# Fitting a helical minibinder to an S24 family peptidase

A phenylalanine on one of its strands marks the site studied here on an S24 family peptidase from Klebsiella pneumoniae. The binder was an 88-residue, three-helix miniprotein. Every structure and outcome below was computed, and none was measured.

Target sequence, possibly a single domain: MRADGEDDKKPSHINHDVFRVDILDLAVSAGPGIVNQEFVEILRSVEYAPAEARHMFDGRKAESIRIINVRGDSMSGTIEPGDLLFVDISVKSFDGDGIYAFLYDDTAHVKRLQKMKDKLLVISDNKSYAPWDPIEKEEMNRVLVFGKVIGSMPQTYRKHG

Starting binder: MDEFSEEEFEKKMVKAVLRFAKKQKKKLKKEKKSKKKKKKIKLPKEKVDKKIEMAQEIEKSIEDEDANPEEVVTILEKAIDILLLLVV

Here is the predicted structure of the unmutated complex.
């Protein structure tokens, strides 16, 4: 893709002191979040200090990062339901072993992908899920990667009064 | 390993994403017709209907013959946002 990669119309998300990333949810959320899209709601924004952002995001642009709440448990042991999941949506293909967001057979998944010779392994870290048959070379184009998970953050709130 | 230009690959990916959204729409219509027993909370239905509307708007934008590469990238990002919120 050779789009005009210049983002001269978008404000920079990295402006000397802050790195801002939005947490997305569907517009039906009843929380105090700010709704600025017709169908996708920004639940809240999180700003990171530059040193923290370098550690967490390895120089990625803020525009490439999406944060969502984890709903499924297929990666339990690594990523738990309720965690915040940080996804680099500029990653559009397999670029090495890791955890990816991808479409397969009309279903969106977050799973561990591992290349083994001419096969792609799809691994649920929750072992109660049945293993996938490896995806053979001739079927790899059925895996449409739309993001790479770069991190997750547990969230636990305990009310004390 | 793609023989397509990057622009053509992105368009194919967005169309596959929208086909997924359309399939979710069909599943929800069948569930709505097959069950009328207990009243579900309205939020899940409204949430699904909004996803369907968004997917339809994105599909119309992709089929526009005057789309340029910048518009395709914007459409792709919107489709990805929808898919991220549908991950199980």
């Amino acid at each position: 893709m050779r789009a005009d990669g210049e983002d001269d119309k978008k404000p920079s998300h990295i402006n000397h002191d802050v790195f801002r990333v939005d947490i997305l949810d569907l517009a039906v959320s009843a929380g105090p979040g700010i709704v600025n899209q017709e169908f996708v709601e920004i639940l809240r924004s999180v700003e990171y200090a530059p040193a923290e952002a370098r550690h967490m995001f390895d120089g990625r642009k803020a525009e490439s990062i999406r944060i969502i709440n984890v709903r499924g448990d297929s990666m339990s042991g690594t990523i738990e339901p309720g965690d915040l999941l940080f996804v680099d949506i500029s990653v559009k293909s397999f670029d090495g072993d890791g955890i990816y967001a991808f479409l397969y057979d009309d279903t969106a998944h977050v799973k561990r992908l591992q290349k083994m010779k001419d096969k792609l392994l799809v691994i649920s870290d929750n072992k109660s899920y049945a293993p996938w048959d490896p995806i053979e070379k001739e079927e790899m184009n059925r895996v449409l990667v739309f993001g790479k998970v770069i991190g997750s953050m547990p969230q636990t709130y305990r009310k004390h009064g | 390993m793609d023989e397509f230009s990057e622009e053509e690959f992105e368009k194919k990916m967005v169309k596959a994403v929208l086909r997924f959204a359309k399939k979710q729409k069909k599943k929800l219509k069948k569930e709505k017709k097959s069950k009328k027993k207990k009243k579900k909370i309205k939020l899940p239905k409204e949430k699904v209907d909004k996803k369907i509307e968004m997917a339809q708007e994105i599909e119309k934008s992709i089929e526009d013959e005057d789309a340029n590469p910048e518009e395709v990238v914007t459409i792709l990002e919107k489709a990805i946002d929808i898919l991220l919120l549908l991950v199980v």

That phenylalanine, the target's Phe146, began against Ile80, Leu83 and Leu84 of the binder's third helix. The first helix lay along target Leu103 and Leu144, and the second along Leu26 and Phe39. Each trial swapped binder residues in the working design, the best so far, and was judged against it.

## The third helix and its flanks

Trial 1, Glu7Gln/Leu76Gln, left predicted binding essentially unchanged. Position 7 had no stable contact in either form, and Gln76 only grazed target Lys92, as the leucine had. The starting sequence remained the working design.

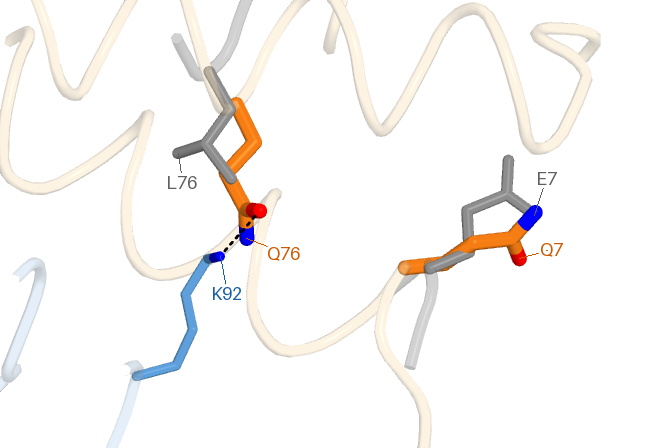
Leu76Gln and Glu7Gln with target Lys92, showing old side chains in gray, new ones in orange and target residues in blue. Throughout, dashed lines are the polar contacts of just the one model drawn; the text follows the consensus of the predictions, so the two can differ.

Trial 2, Leu76Glu/Glu77Leu, also made little predicted difference and was dropped. Glu76 formed a salt bridge with target Lys92, while Leu77 merely brushed Arg66 and Ile89. Surface charge pairs compete with water, which may explain the lack of benefit.

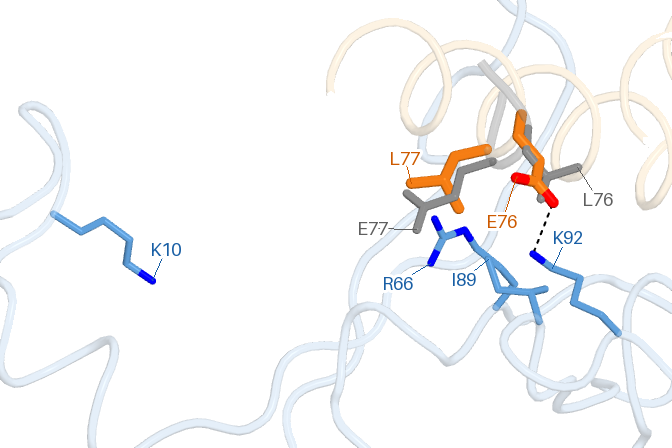
Glu77Leu and Leu76Glu with target Arg66, Ile89 and Lys92.

In trial 3, Lys50Arg/Leu84Lys gave a poorer predicted binder. Lys50 had been marginal, but Leu84 had nestled among target Arg66, Ile68, Val87 and Phe146. The variant could not be placed reliably, perhaps because a positive charge suits neither those hydrophobic groups nor the arginine.

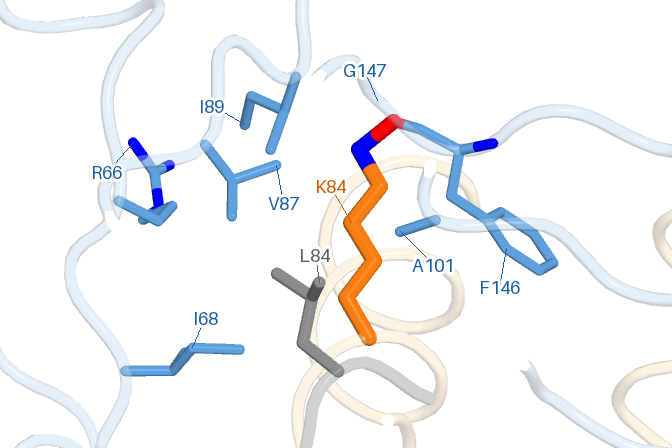
Leu84Lys with target Arg66, Ile68, Val87 and Phe146.

Trial 4, Lys23Tyr/Leu84Gln, was a predicted loss too, again with an uncertain binding mode. Lys23 had only skimmed target Asp106. Neither trial changed Leu84 alone, but together they suggest that its pocket disfavors polar side chains, charged or not.

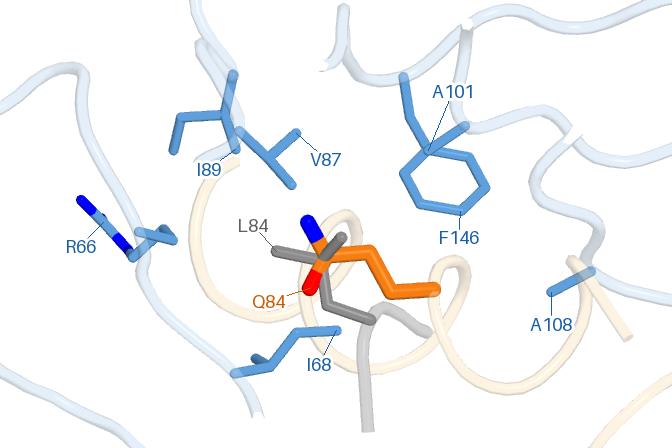
Leu84Gln, with the variant laid onto the earlier pose, beside target Arg66, Ile68 and Phe146.

## The first helix and the binder's tail

Trial 5, Phe9Tyr/Glu77Asp, was expected to enhance affinity and became the working design. Phe9 had hardly reached target Lys92, whereas Tyr9 rested against it and hydrogen-bonded to the Val145 backbone, a bond its added hydroxyl could supply. Asp77 lost the glutamate's faint contact with target Arg66. Tyrosine is the likelier contributor, though it was not tested alone.

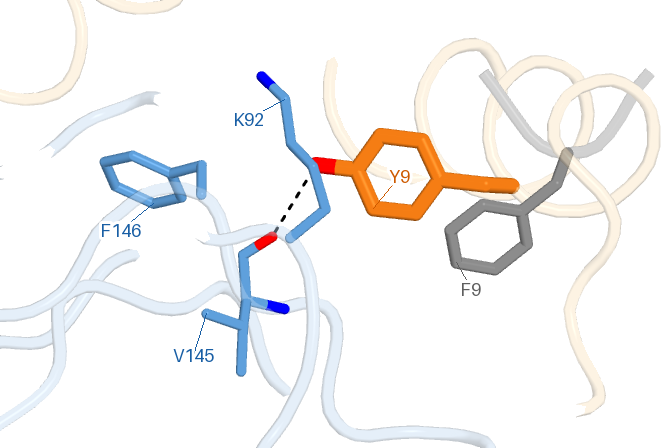
Phe9Tyr with target Lys92, Val145 and Phe146.

Trial 6, Tyr9Trp/Leu43Val/Val88Asn, brought a large predicted loss. Trp9 reached more of the target, including Leu144 and Phe146, but the binder shifted, and Val43 lost a slight contact with Arg71. Asn88 traded valine's contact with target Ile68 and backbone bonds to Arg71 and Gly72 for a backbone bond to Ala108. The rearrangement may have cost more than tryptophan added.

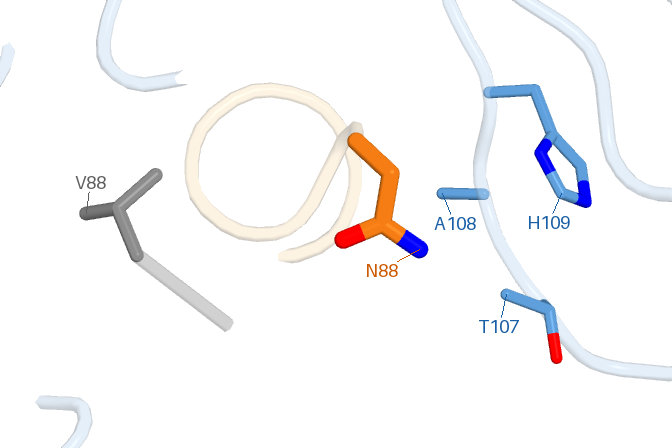
Val88Asn, with the old binder laid onto the new pose, beside target Thr107, Ala108 and His109.

With Tyr9Thr/Ala16Ile/Leu85Phe in trial 7, predicted binding was about the same, so the working design stood. Thr9 lost the tyrosine's contacts, while Ile16 added target Asp106 to Leu103. In a shifted pose, Phe85 left target Leu26 and Val40 but made a backbone bond to Arg71. Gains and losses may have cancelled, so Tyr9 was not indispensable.

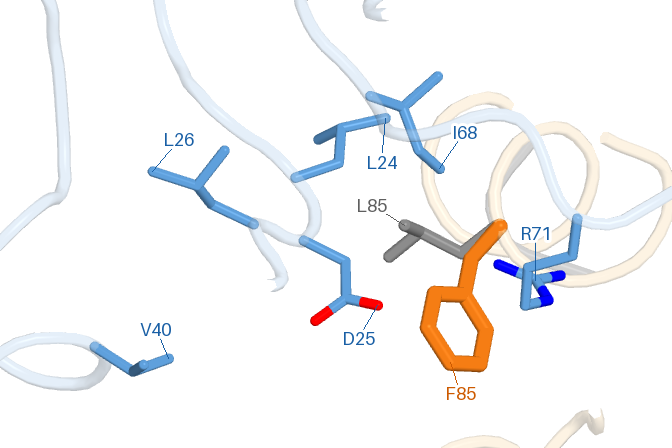
Leu85Phe with target Asp25, Leu26, Val40, Ile68 and Arg71.

Trial 8, Ala16Phe/Lys51Met/Leu83Asn, was expected to reduce affinity. Phe16 spread from target Leu103 onto Asp106 and Thr107, while binder Phe20 lost Thr107 and Ala108, possibly through crowding. Position 51 moved from target Leu26 to Phe39. Asn83 kept leucine's neighbors, target Leu103 and Phe146, but offered them a polar amide.

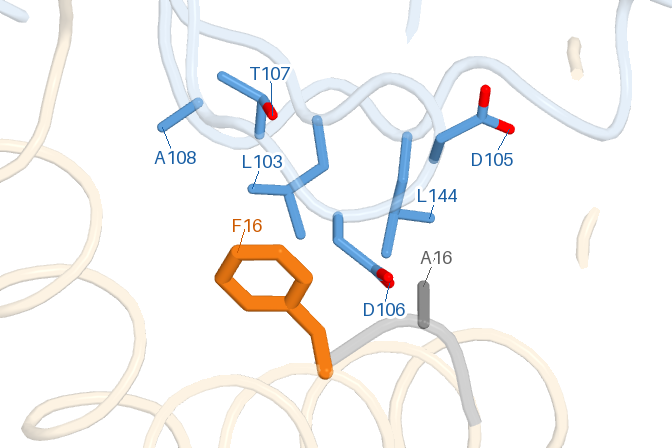
Ala16Phe with target Leu103, Asp106 and Thr107.

Predicted binding also fell in trial 9, Asp2Asn/Tyr9Phe/Phe20Ile. Position 2 had little contact to lose. Phe9 stayed against target Lys92 without the Val145 hydrogen bond, and Ile20 touched Leu103 and Asp106 but no longer Thr107 or Ala108. Either loss could have mattered.

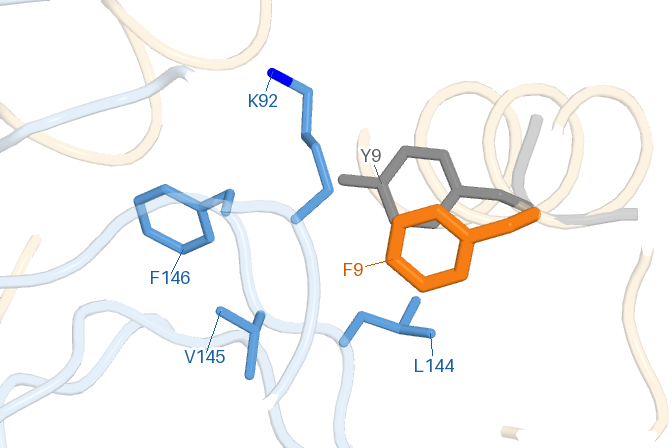
Tyr9Phe with target Lys92 and Val145.

Trial 10, Val88Gln alone, produced a poorer predicted binder. The binder's last residue left target Ile68 and its backbone bond with Gly72, lying instead against Val70 and Arg71 and bonding to the Arg71 backbone. In this setting, the new contacts apparently did not repay the old.

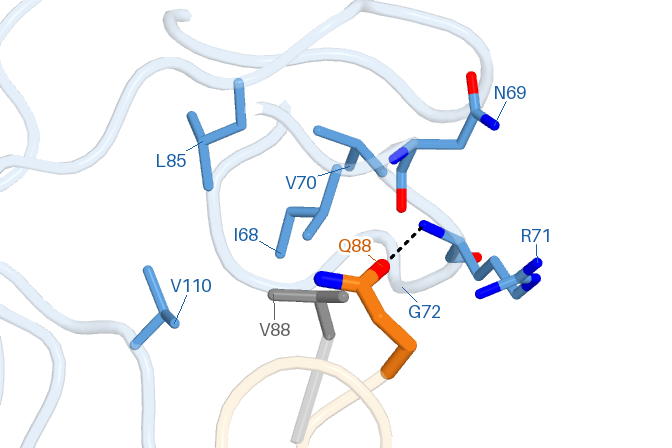
Val88Gln with target Ile68, Val70, Arg71 and Gly72.

## Around target Phe146, Arg66 and Leu103

Trial 11, Lys78Arg/Asp81Asn/Val87Met, improved predicted binding, and all three swaps were kept. Position 78 made no lasting contact before or after. Asn81 replaced a salt bridge to target Arg66 with a hydrogen bond and touched Leu24. Met87 retained valine's partners, target Ala108, His109 and Val110, and extended to Phe146. Both the neutral amide and the longer nonpolar chain plausibly suited this largely hydrophobic surface.

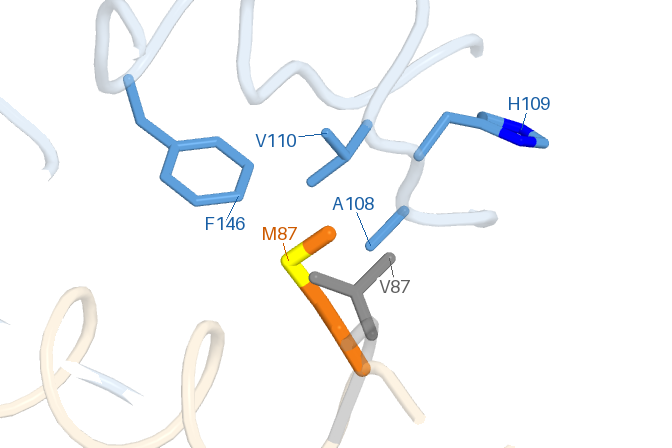
Val87Met with target Ala108, His109, Val110 and Phe146.

Trial 12, Ala16Asn/Met54Ser, sharply reduced predicted binding. Alanine had sat lightly by target Leu103, whereas Asn16 pressed a polar group against it, and binder Phe20 lost hold of that leucine. Ser54 gave up methionine's contact with target Leu26. Both swaps probably weakened hydrophobic packing, in unknown proportions.

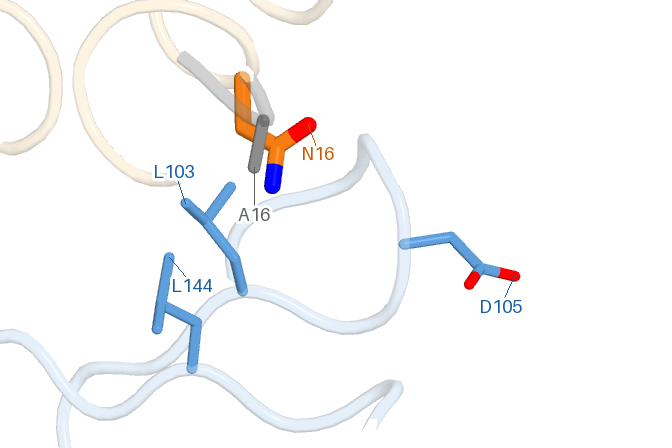
Ala16Asn with target Leu103, Asp105 and Leu144.

Leu83Val, the only swap in trial 13, was a predicted gain and entered the working design. Valine stayed on target Phe146 but withdrew from Leu103, which binder Ala16 now met more closely. A smaller, still nonpolar side chain may have let the first helix settle.

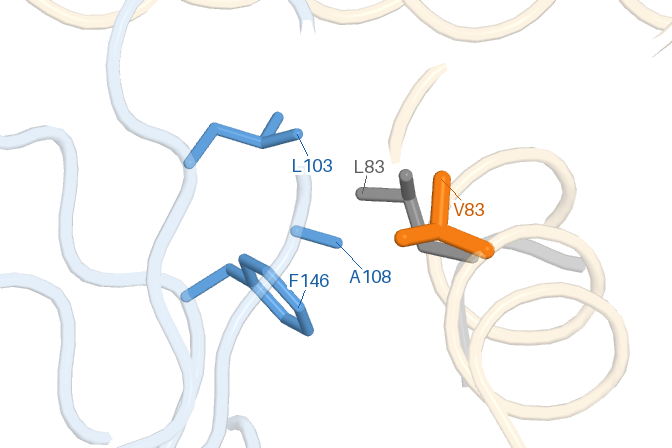
Leu83Val with target Leu103, Ala108 and Phe146.

Trial 14, Glu53Val/Asn81Glu, was expected to reduce affinity. Val53 lost a glancing contact with target Phe39. Glu81 restored a salt bridge to Arg66, but the binder shifted, parting Ala16 from target Leu103 and breaking the salt bridge between Lys23 and target Asp106. As in trial 11, the design with neutral Asn81 fared better, though other swaps accompanied it.

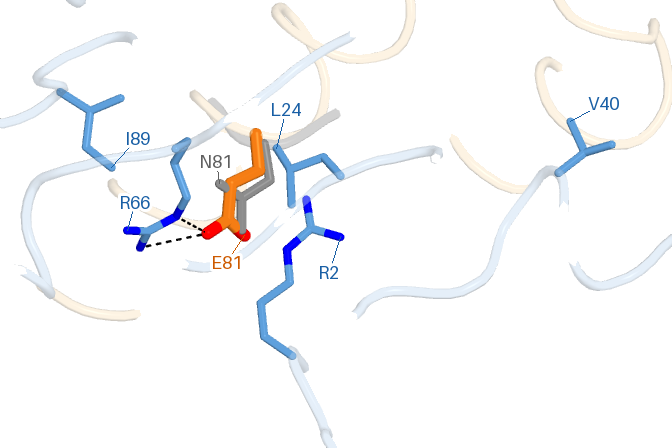
Asn81Glu with target Leu24, Val40 and Arg66.

## Loops and outer edges

Trial 15, Lys23Ser/Leu43Asn/Asp77Glu, left predicted binding roughly level and was not adopted. Ser23 replaced the salt bridge to target Asp106 with a hydrogen bond, while Glu77 gained a salt bridge to Arg66. Position 43 stayed clear of the target. These polar contacts seemed exchangeable.

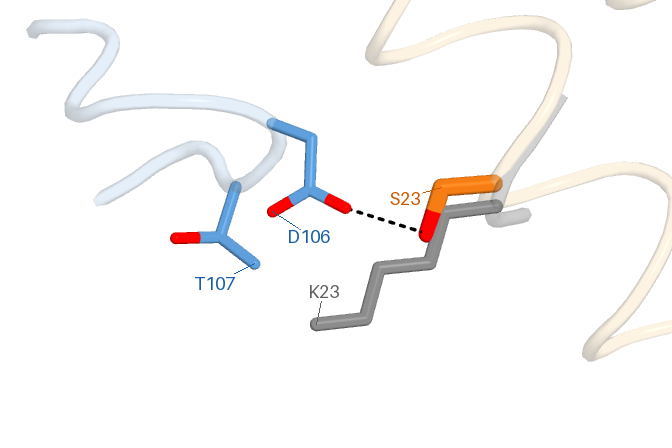
Lys23Ser with target Asp106 and Thr107.

In trial 16, Pro44Phe alone reduced predicted binding. Proline had no persistent target contact, and phenylalanine reached Leu26, but binder Ala16 left target Leu103 and Lys23 lost its Asp106 salt bridge. Proline may have held the loop in a shape that helped seat the rest of the binder.

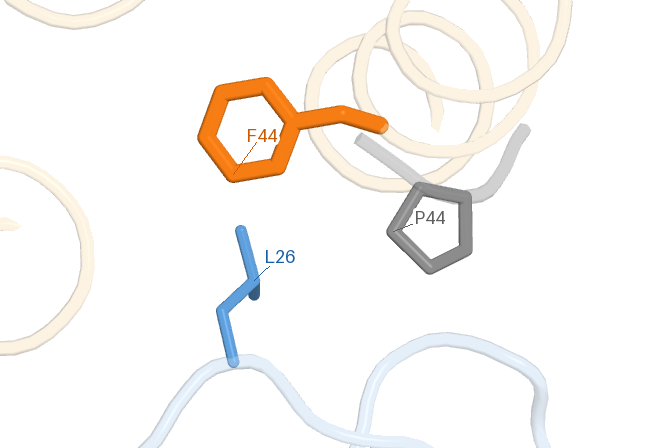
Pro44Phe, with the old binder laid onto the new pose, beside target Leu26.

Trial 17, Asp2Pro/Lys11Arg/Val88Gln, yielded a better predicted binder and was carried forward. Unlike the aspartate, Pro2 lay against target Met140 and Asn141, while position 11 remained out of contact. Gln88 kept valine's contact with target Ile68 and hydrogen-bonded to Asn69, the Leu24 backbone and, through its own backbone, Arg71. The same swap had been a predicted loss in trial 10, so either its surroundings now suited it or its companions outweighed its cost.

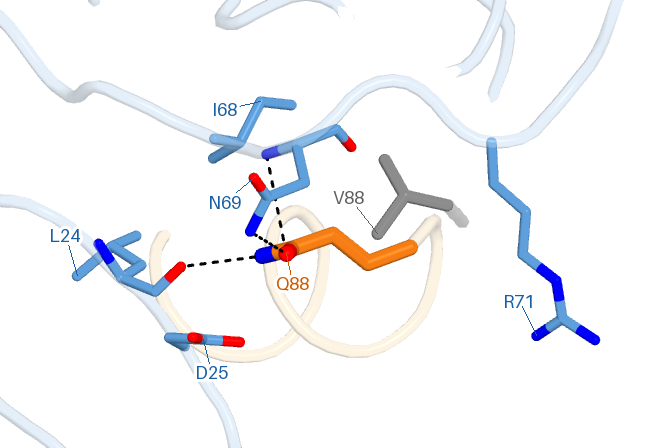
Val88Gln with target Leu24, Ile68, Asn69 and Arg71.

Trial 18, Pro44Phe/Lys47Arg/Met54Gln, was a predicted loss and was discarded. Phe44 moved from proline's partner, target Phe39, to Leu26 and Ala27. Arg47 also left Phe39, forming a salt bridge with Glu41, while Gln54 exchanged methionine's Leu26 contact for Phe39. This echoed the earlier results at positions 44 and 54 without separating them.

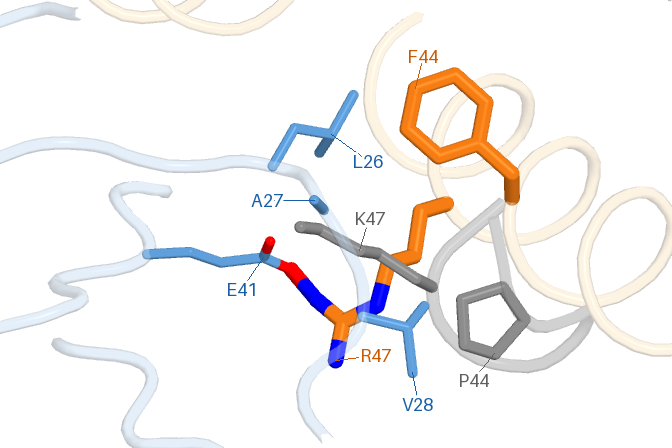
Lys47Arg and Pro44Phe, with the old binder laid onto the new pose, beside target Leu26, Ala27 and Glu41.

## What this target wants

The best design came from trial 17, a far better predicted binder than the start, with a confidently modelled interface. It carried Asp2Pro/Phe9Tyr/Lys11Arg/Glu77Asp/Lys78Arg/Asp81Asn/Leu83Val/Val87Met/Val88Gln.

Final binder: MPEFSEEEYERKMVKAVLRFAKKQKKKLKKEKKSKKKKKKIKLPKEKVDKKIEMAQEIEKSIEDEDANPEEVVTILDRAINIVLLLMQ

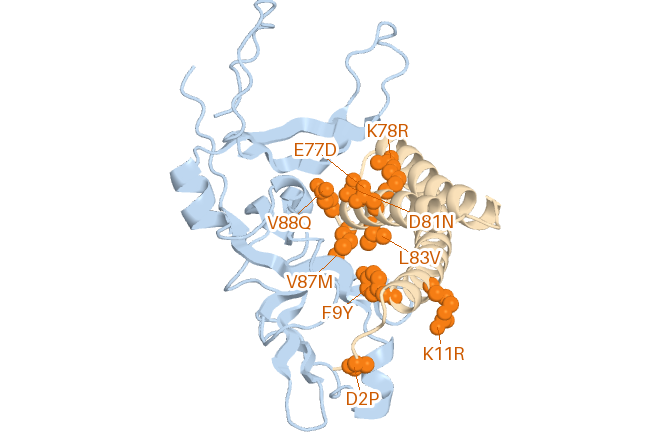
The final complex, with the target pale blue, the binder pale orange and side chains that differ from the start as orange spheres.

The predictions favor a nonpolar third-helix face over target Phe146, Ile68 and Leu24, built from binder Ile80, Val83, Leu84 and Leu85. Valine over leucine at 83 was the one gain isolated to a single swap. Met87 beside target Ala108 and neutral Asn81 beside Arg66 were favored as part of a group.

Around that core, they favor binder Tyr9 by the target's Val145 backbone, a small Ala16 and aromatic Phe20 near Leu103, Met54 against Leu26, and proline at 44. Pro2 and Gln88 were favored together with Arg11, though glutamine alone had been a predicted loss in an earlier design.

They argue against polar side chains at binder positions 84, 83, 16 and 54, always tested alongside other swaps, and against phenylalanine at 44. An added salt bridge or aromatic contact was no assurance of a predicted gain, especially when packing elsewhere gave way.